Q: How can a binder cover exposed hydrophobic side chains while also satisfying the charges and backbone groups around them? That is the problem at this site on an ARF/SAR superfamily protein.

The target: MGQKISKMMNQIFGSKEMRLLMLGLDAAGKTTILYKLKLDTDVTTIPTVGFNVETVTYKNTKFNVWDVGGQDKIRPLWRHYFSGTQGLIFVIDSNDRDRIEEARSELARIIQDREMKDALLLVFANKQDVPGAMRPKEVSDALDLGRIARDHTWKVEPSCATTGEGIFEGLAWLSSNVKLPPK

The starting 67-residue minibinder: QPPRYDPEEIQRLIDEVERKKDPEDAEELRESLEEIREEAERSGGNYGALDKALATLKELVELILNR

In silico complex, binder last:
């Protein structure tokens, strides 16, 4: 199990220098994805002081990870993480129809920021193992991706973070679409 | 356990942002530092949450300085 994960991670990230954001509402599965990838994290609680960005590094790839719901006072600081970002990983709880509109609003605000104009968008339609989960097309329609990410290269990948299904497929798509510098 | 990060050190780094980068960014960072201090006082000096918030802010300030 660990050897397979290490091989896939090296195939995806071993030759590239990338800065990525992993965002989504609380409880969407971001921490579970990081754990499945064997990326060390001590994220166990959301602090009440409201500035909780986790930085996780694998070889030459850096992930900045935070929850996007609420906390209007710290939103101006988010833009500092957008500069230099090659890809946004946005994690969706495919069973949470009550908050999908909130997720759409947060995603639109981020992906349409000037500093994100060249970023790829990977959406994990996560928690596919639960009966009645929104399928990837339902997620893309509910997030209005055709409109809000019109000028971006994007993909919705079905996933189940607890089993790992879909995670490496999505990350491989992301890595393979990052533009390499000339020469 | 004492805080791992010193708010006064972070304040000095924010002053460098004002001098070397952008005064408006520095002002936003100062407001964030002040909010963290106020929230820590309201929460009774919870060192775990304070340390985490200060560490995050310090990382951001250093990111801006190293750009």
């Amino acid at each position: 199990m660990g050897q397979k994960i290490s091989k896939m991670m090296n195939q995806i990230f071993g030759s590239k220098e990338m800065r990525l954001l992993m965002l989504g509402l609380d409880a969407a599965g971001k921490t579970t994805i990081l754990y499945k990838l064997k990326l060390d994290t001590d994220v166990t609680t959301i602090p009440t002081v409201g500035f909780n960005v986790e930085t996780v590094t694998y070889k030459n790839t850096k992930f900045n990870v935070w929850d996007v719901g609420g906390q209007d006072k710290i939103r101006p600081l988010w833009r500092h993480y957008f500069s230099g970002t090659q890809g946004l990983i946005f994690v969706i709880d495919s069973n949470d129809r009550d908050r999908i509109e909130e997720a759409r609003s947060e995603l639109a605000r981020i992906i349409q920021d000037r500093e994100m104009k060249d970023a790829l968008l990977l959406v994990f339609a996560n928690k596919q193992d639960v009966p009645g989960a929104m399928r990837p097309k339902e997620v893309s329609d509910a997030l209005d991706l055709g409109r809000i990410a019109r000028d971006h290269t994007w993909k919705v990948e079905p996933s189940c973070a607890t089993t790992g299904e879909g995670i490496f497929e999505g990350l491989a798509w992301l890595s393979s679409n990052v533009k390499l510098p000339p020469k | 356990q004492p805080p791992r990060y010193d708010p006064e050190e972070i304040q000095r780094l924010i002053d460098e942002v004002e001098r070397k980068k952008d005064p408006e960014d520095a002002e936003e960072l100062r407001e964030s530092l002040e909010e963290i201090r106020e929230e820590a006082e309201r929460s009774g000096g919870n060192y775990g949450a304070l340390d985490k918030a200060l560490a995050t802010l310090k990382e951001l300030v250093e990111l801006i300085l190293n750009r």

A: Binder helices 2 and 3 face target loops carrying V49, F51, V53 and I74, and a helical stretch carrying L77, H80 and Y81, with K73 and R79 alongside. All structures and outcomes here are computed, and none is measured. Each step alters the baseline, the best design so far.

Q: The first step is L29->M, K52->M and E59->L. L29 grazes target L77, K52 forms a salt bridge with target E54, and E59 hydrogen-bonds to target T55. What happens?

A: Predicted binding is far weaker, with no reliable placement of the binder, so the baseline stays. Two charges become hydrophobic and a leucine changes shape, but their effects cannot be separated.

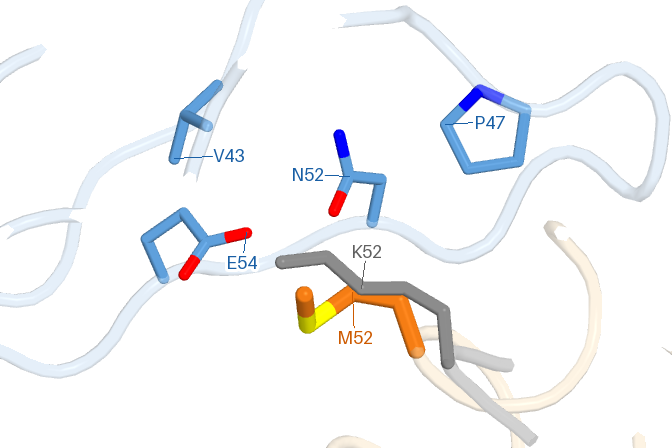
K52->M overlaid on the baseline pose near target N52 and E54, with the old side chain gray, the new one orange and target residues blue. The close-ups each come from a single predicted structure, whose polar contacts are dashed; the text counts only contacts that most of the models share.

Q: What about D25->Y, K52->W and L63->W? D25 pairs with target R79 and touches H80, K52 pairs with target E54, and L63 rests against target Y81.

A: The modelled interface deteriorates sharply, and the changes are dropped. No dependable pose emerges; three bulky rings may be more than this face accommodates.

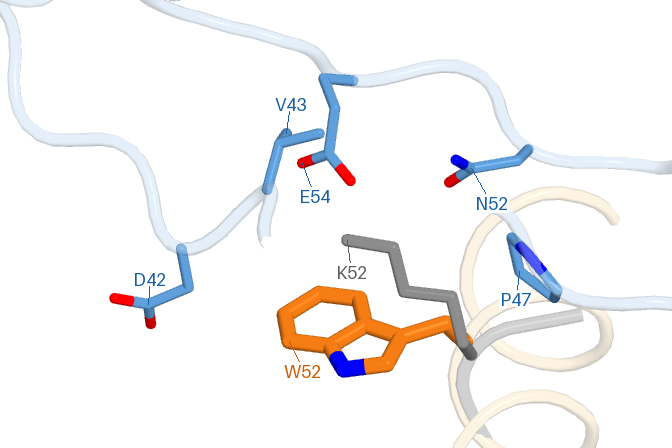
K52->W overlaid on the baseline pose near target V43, P47 and E54.

Q: And S32->Q with R67->Q? S32 just reaches target L77, while R67 brushes target H80 and S83.

A: The pair is predicted to strengthen binding and enters the baseline. Q32 meets target F51, and Q67 hydrogen-bonds to the backbone and side chain of target H80. Binder D25 also gains a hydrogen bond to H80, though E28 loses its salt bridge to target R79. Either glutamine could be helping by turning a marginal contact into a firm one.

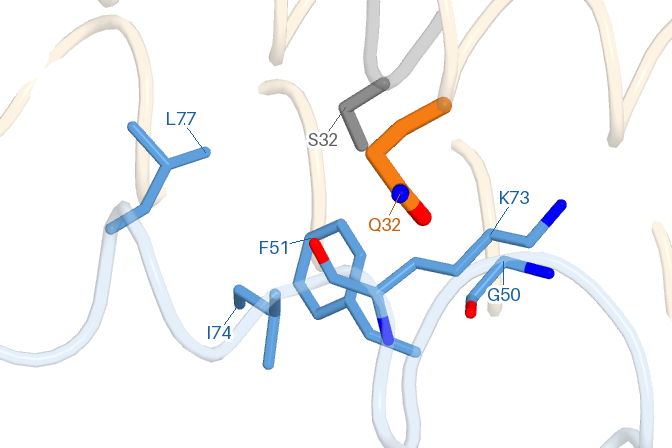
S32->Q beside target F51, I74 and L77.

Q: Next come E39->D, E59->Q and L60->K. E39 touches target V49, E59 bonds to target T55, and L60 sits among target F51, I74, L77 and Y81.

A: These are expected to reduce affinity greatly and are not kept. The binder has no convincing placement. Burying lysine's charge among hydrophobic residues is the likeliest cause, although that change is not isolated.

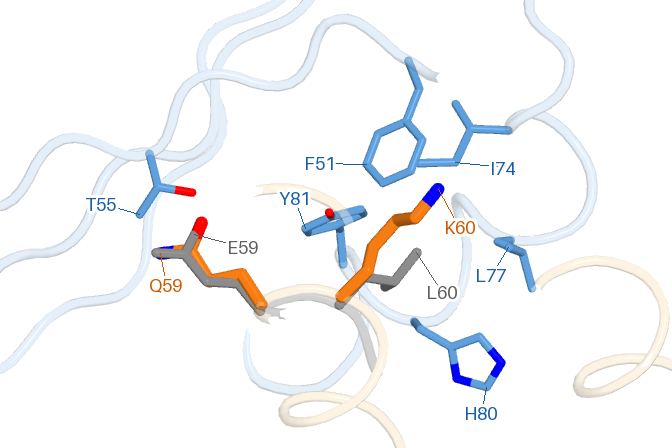
L60->K and E59->Q overlaid on the baseline pose near target F51, T55, L77 and Y81.

Q: E28 now lies against target P76 and L77. What does E28->W do?

A: Predicted binding is about the same, so glutamate stays. Tryptophan keeps both neighbors and reaches target K73, while binder L29 loses contact with L77. The gain and loss may cancel.

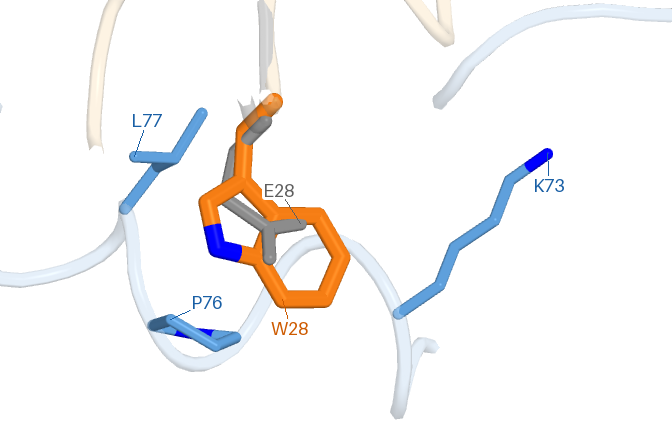
E28->W beside target K73, P76 and L77.

Q: How about A49->Y with T56->V? A49 has no steady partner, and T56 contacts target F51 and V53.

A: The combination is computed to be unfavorable and is set aside. Y49 touches target I46 and hydrogen-bonds to the backbone of target V49, while V56 keeps threonine's neighbors. However, binder D25, Q32 and E35 lose interactions with target H80, F51 and K73, respectively. Perhaps the new contacts come at the expense of helix 2's fit.

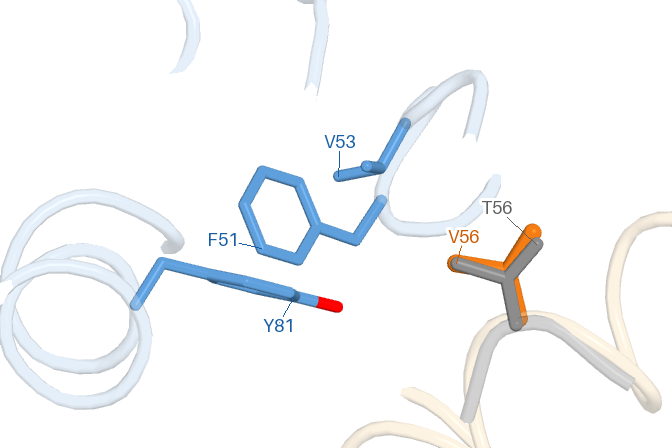
T56->V beside target F51, V53 and Y81.

Q: Take L29->E and Q67->R. L29 leans on target L77, and Q67 hydrogen-bonds to target H80.

A: Predicted binding is much weaker, the pose is uncertain, and the baseline holds. The starting design accommodates R67, so suspicion falls on E29, which would put a charge against a hydrophobic side chain.

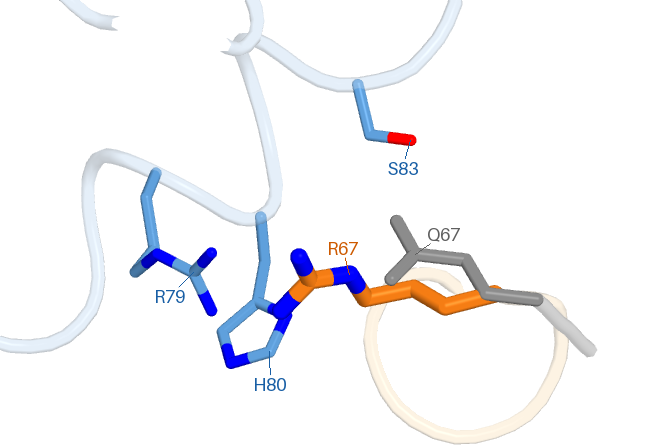
Q67->R overlaid on the baseline pose near target R79, H80 and S83.

Q: What of L63->Q alone, where leucine touches target Y81?

A: The modelled interface deteriorates, so leucine remains. Glutamine leaves Y81 and bonds to the backbone of target H80, while binder Q67 loses its bonds to H80 and E59 its bond to target T55. The new amide seems to sacrifice hydrophobic packing only to compete with Q67.

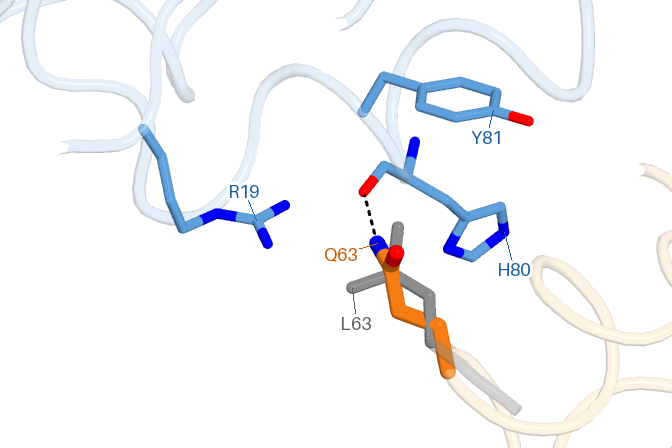
L63->Q beside target R19, H80 and Y81.

Q: And E35->M with L60->W? E35 forms a salt bridge with target K73, and L60 nestles among target F51, I74, L77 and Y81.

A: This step is predicted to weaken binding greatly and is discarded. Without a trustworthy pose the cause is unclear: tryptophan may overfill leucine's space, and methionine cannot keep the salt bridge.

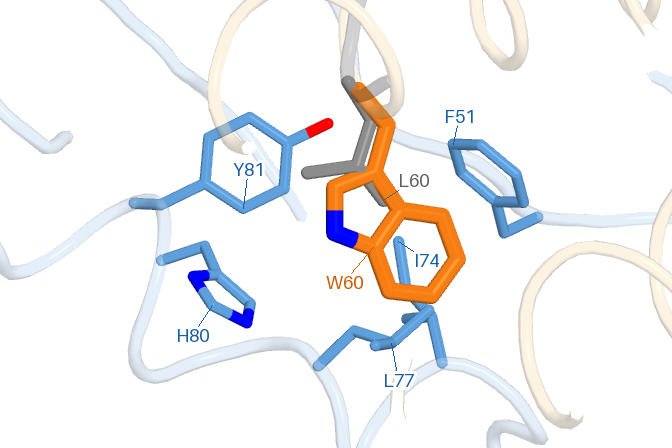
L60->W overlaid on the baseline pose near target F51, I74, L77 and Y81.

Q: Back at E28, next to target P76 and L77, what does E28->I give?

A: The modelled interface improves, and I28 joins the baseline. It contacts target I74 as well as P76 and L77. Binder Q32 also reaches I74, and L63 gains packing against target H80 as D25 loses it. Since tryptophan brings no benefit here, a compact, branched hydrophobic shape seems to be what suits this patch.

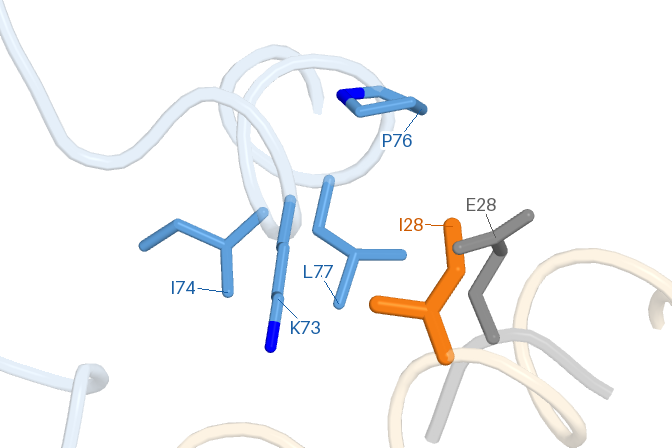
E28->I beside target I74, P76 and L77.

Q: Consider T56->W and Q67->S. T56 lies on target F51 and V53, and Q67 bonds to target H80.

A: Expected affinity hardly moves, and neither is kept. W56 adds contact with target I74 and a hydrogen bond to Y81, but S67 has no steady partner, and binder Q32 and L60 lose some packing. The ring may largely be replacing its neighbors' contacts.

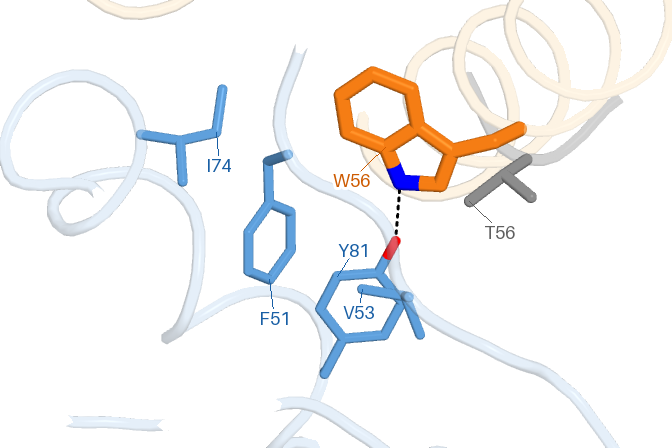
T56->W beside target F51, V53, I74 and Y81.

Q: What about R42->T and L63->I? R42 makes no lasting target contact, while L63 touches target H80 and Y81.

A: The pair is computed to be roughly neutral, leaving the baseline as it is. T42 also lacks a partner and I63 keeps leucine's, though binder Q32 loses target F51. A similarly sized hydrophobic residue apparently serves at 63.

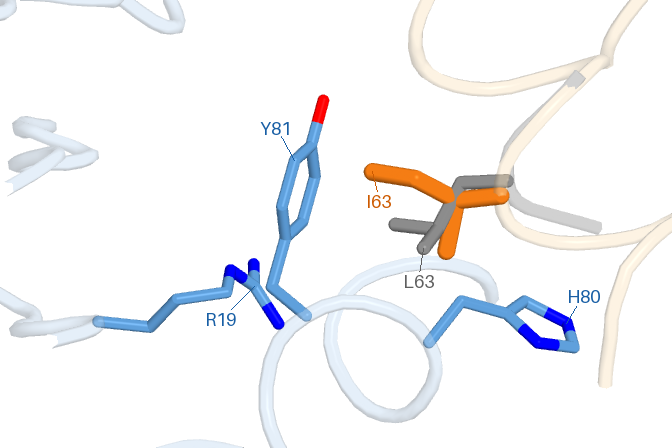
L63->I beside target R19, H80 and Y81.

Q: And E39->Q with K52->R? E39 touches target V49, and K52 now rests on target V43.

A: Predicted binding is essentially unchanged, so the baseline stands. Q39 still touches V49, and R52 contacts target D42 instead. The contact at 39 probably needs no charge.

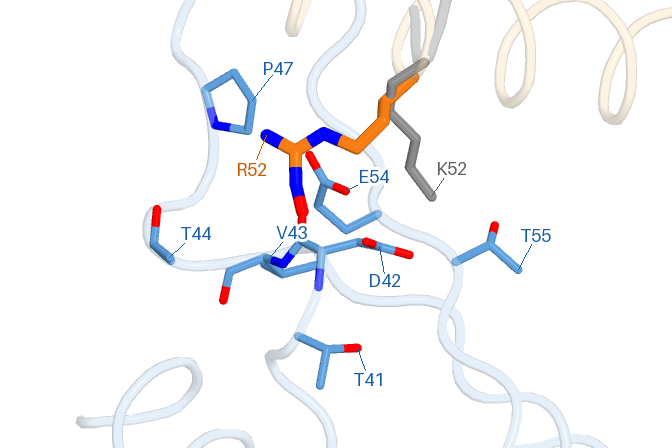
K52->R near target D42, V43 and E54.

Q: Now I36->Y, K52->T and E59->N. I36 skims target V49, K52 touches target V43, and E59 bonds to target T55 and pairs with K62.

A: Together they are expected to enhance affinity, and all are carried forward. The pose shifts. Y36 lies against target G50 and hydrogen-bonds to the backbone of F51, while T52 and the backbone of binder A53 bond to target N52. N59 has no steady contact, binder Q32 and L60 leave target F51, and E39 leaves target V49. The new hydrogen bonds along this loop plausibly outweigh those losses, but no single change can be credited.

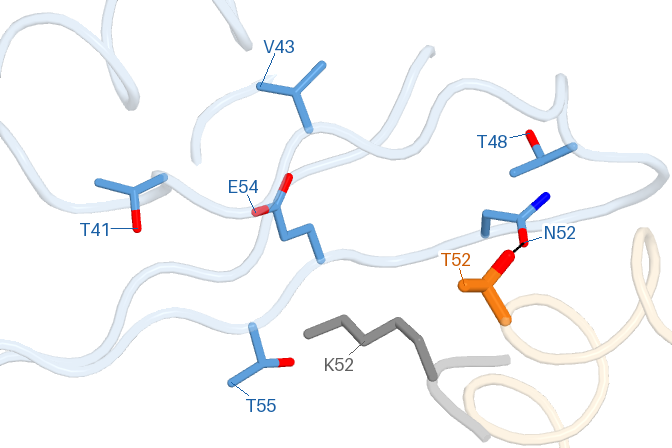
K52->T near target V43, N52 and E54.

Q: What follows from I28->V, L50->F and L60->N? I28 contacts target I74, P76 and L77; L50 touches target V49; and L60 meets target I74, L77 and Y81.

A: They are computed to be strongly unfavorable and are rejected, with no reliable pose to inspect. Polar asparagine at 60 is a likely culprit. Every step replacing L60 fares very badly, though each includes other changes.

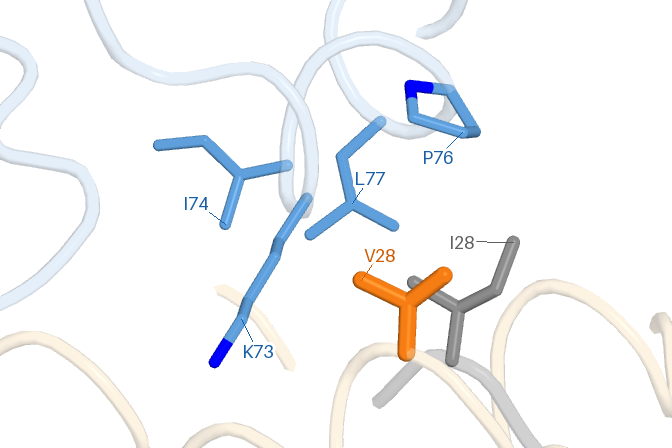
I28->V overlaid on the baseline pose near target I74, P76 and L77.

Q: Which design comes out best overall?

A: The one carrying E28->I, S32->Q, I36->Y, K52->T, E59->N and R67->Q. Its predicted binding is far stronger than the starting design's, and its interface is modelled with confidence.

Its sequence: QPPRYDPEEIQRLIDEVERKKDPEDAEILREQLEEYREEAERSGGNYGALDTALATLKNLVELILNQ

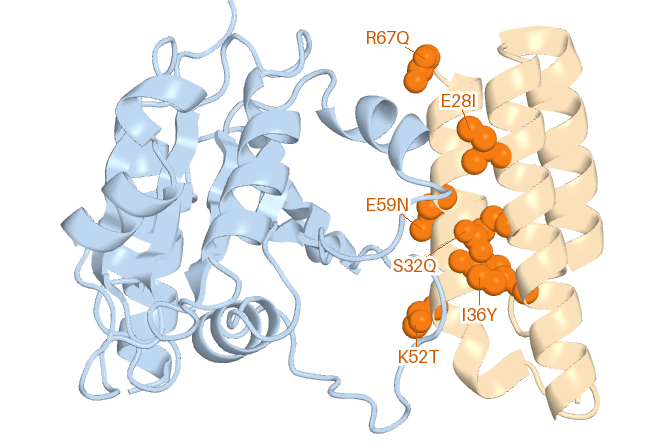
The whole final complex, with the target pale blue, the binder pale orange and side chains that differ from the start as orange spheres.

Q: So what does this target want from a binder?

A: The predictions favor medium-sized aliphatic side chains at the center: I28, L29 and L60 over the target patch around I74, L77 and Y81, leucine or isoleucine at 63, and I64 against target H80. Binder L50 covers target V49.

Around these, they favor well-placed polar groups. Binder Y36, T52 and T56 hydrogen-bond along the target loop from F51 to V53, Q32 lies against target I74, and Q67 bonds to target H80. Acidic D22 and D25 pair with target R79, and E35 with target K73.

They disfavor glutamine at 63 and, judging only from combined changes, a charge at 29 or a charged, polar or oversized residue at 60. Large rings that add contacts while others are lost bring no predicted gain.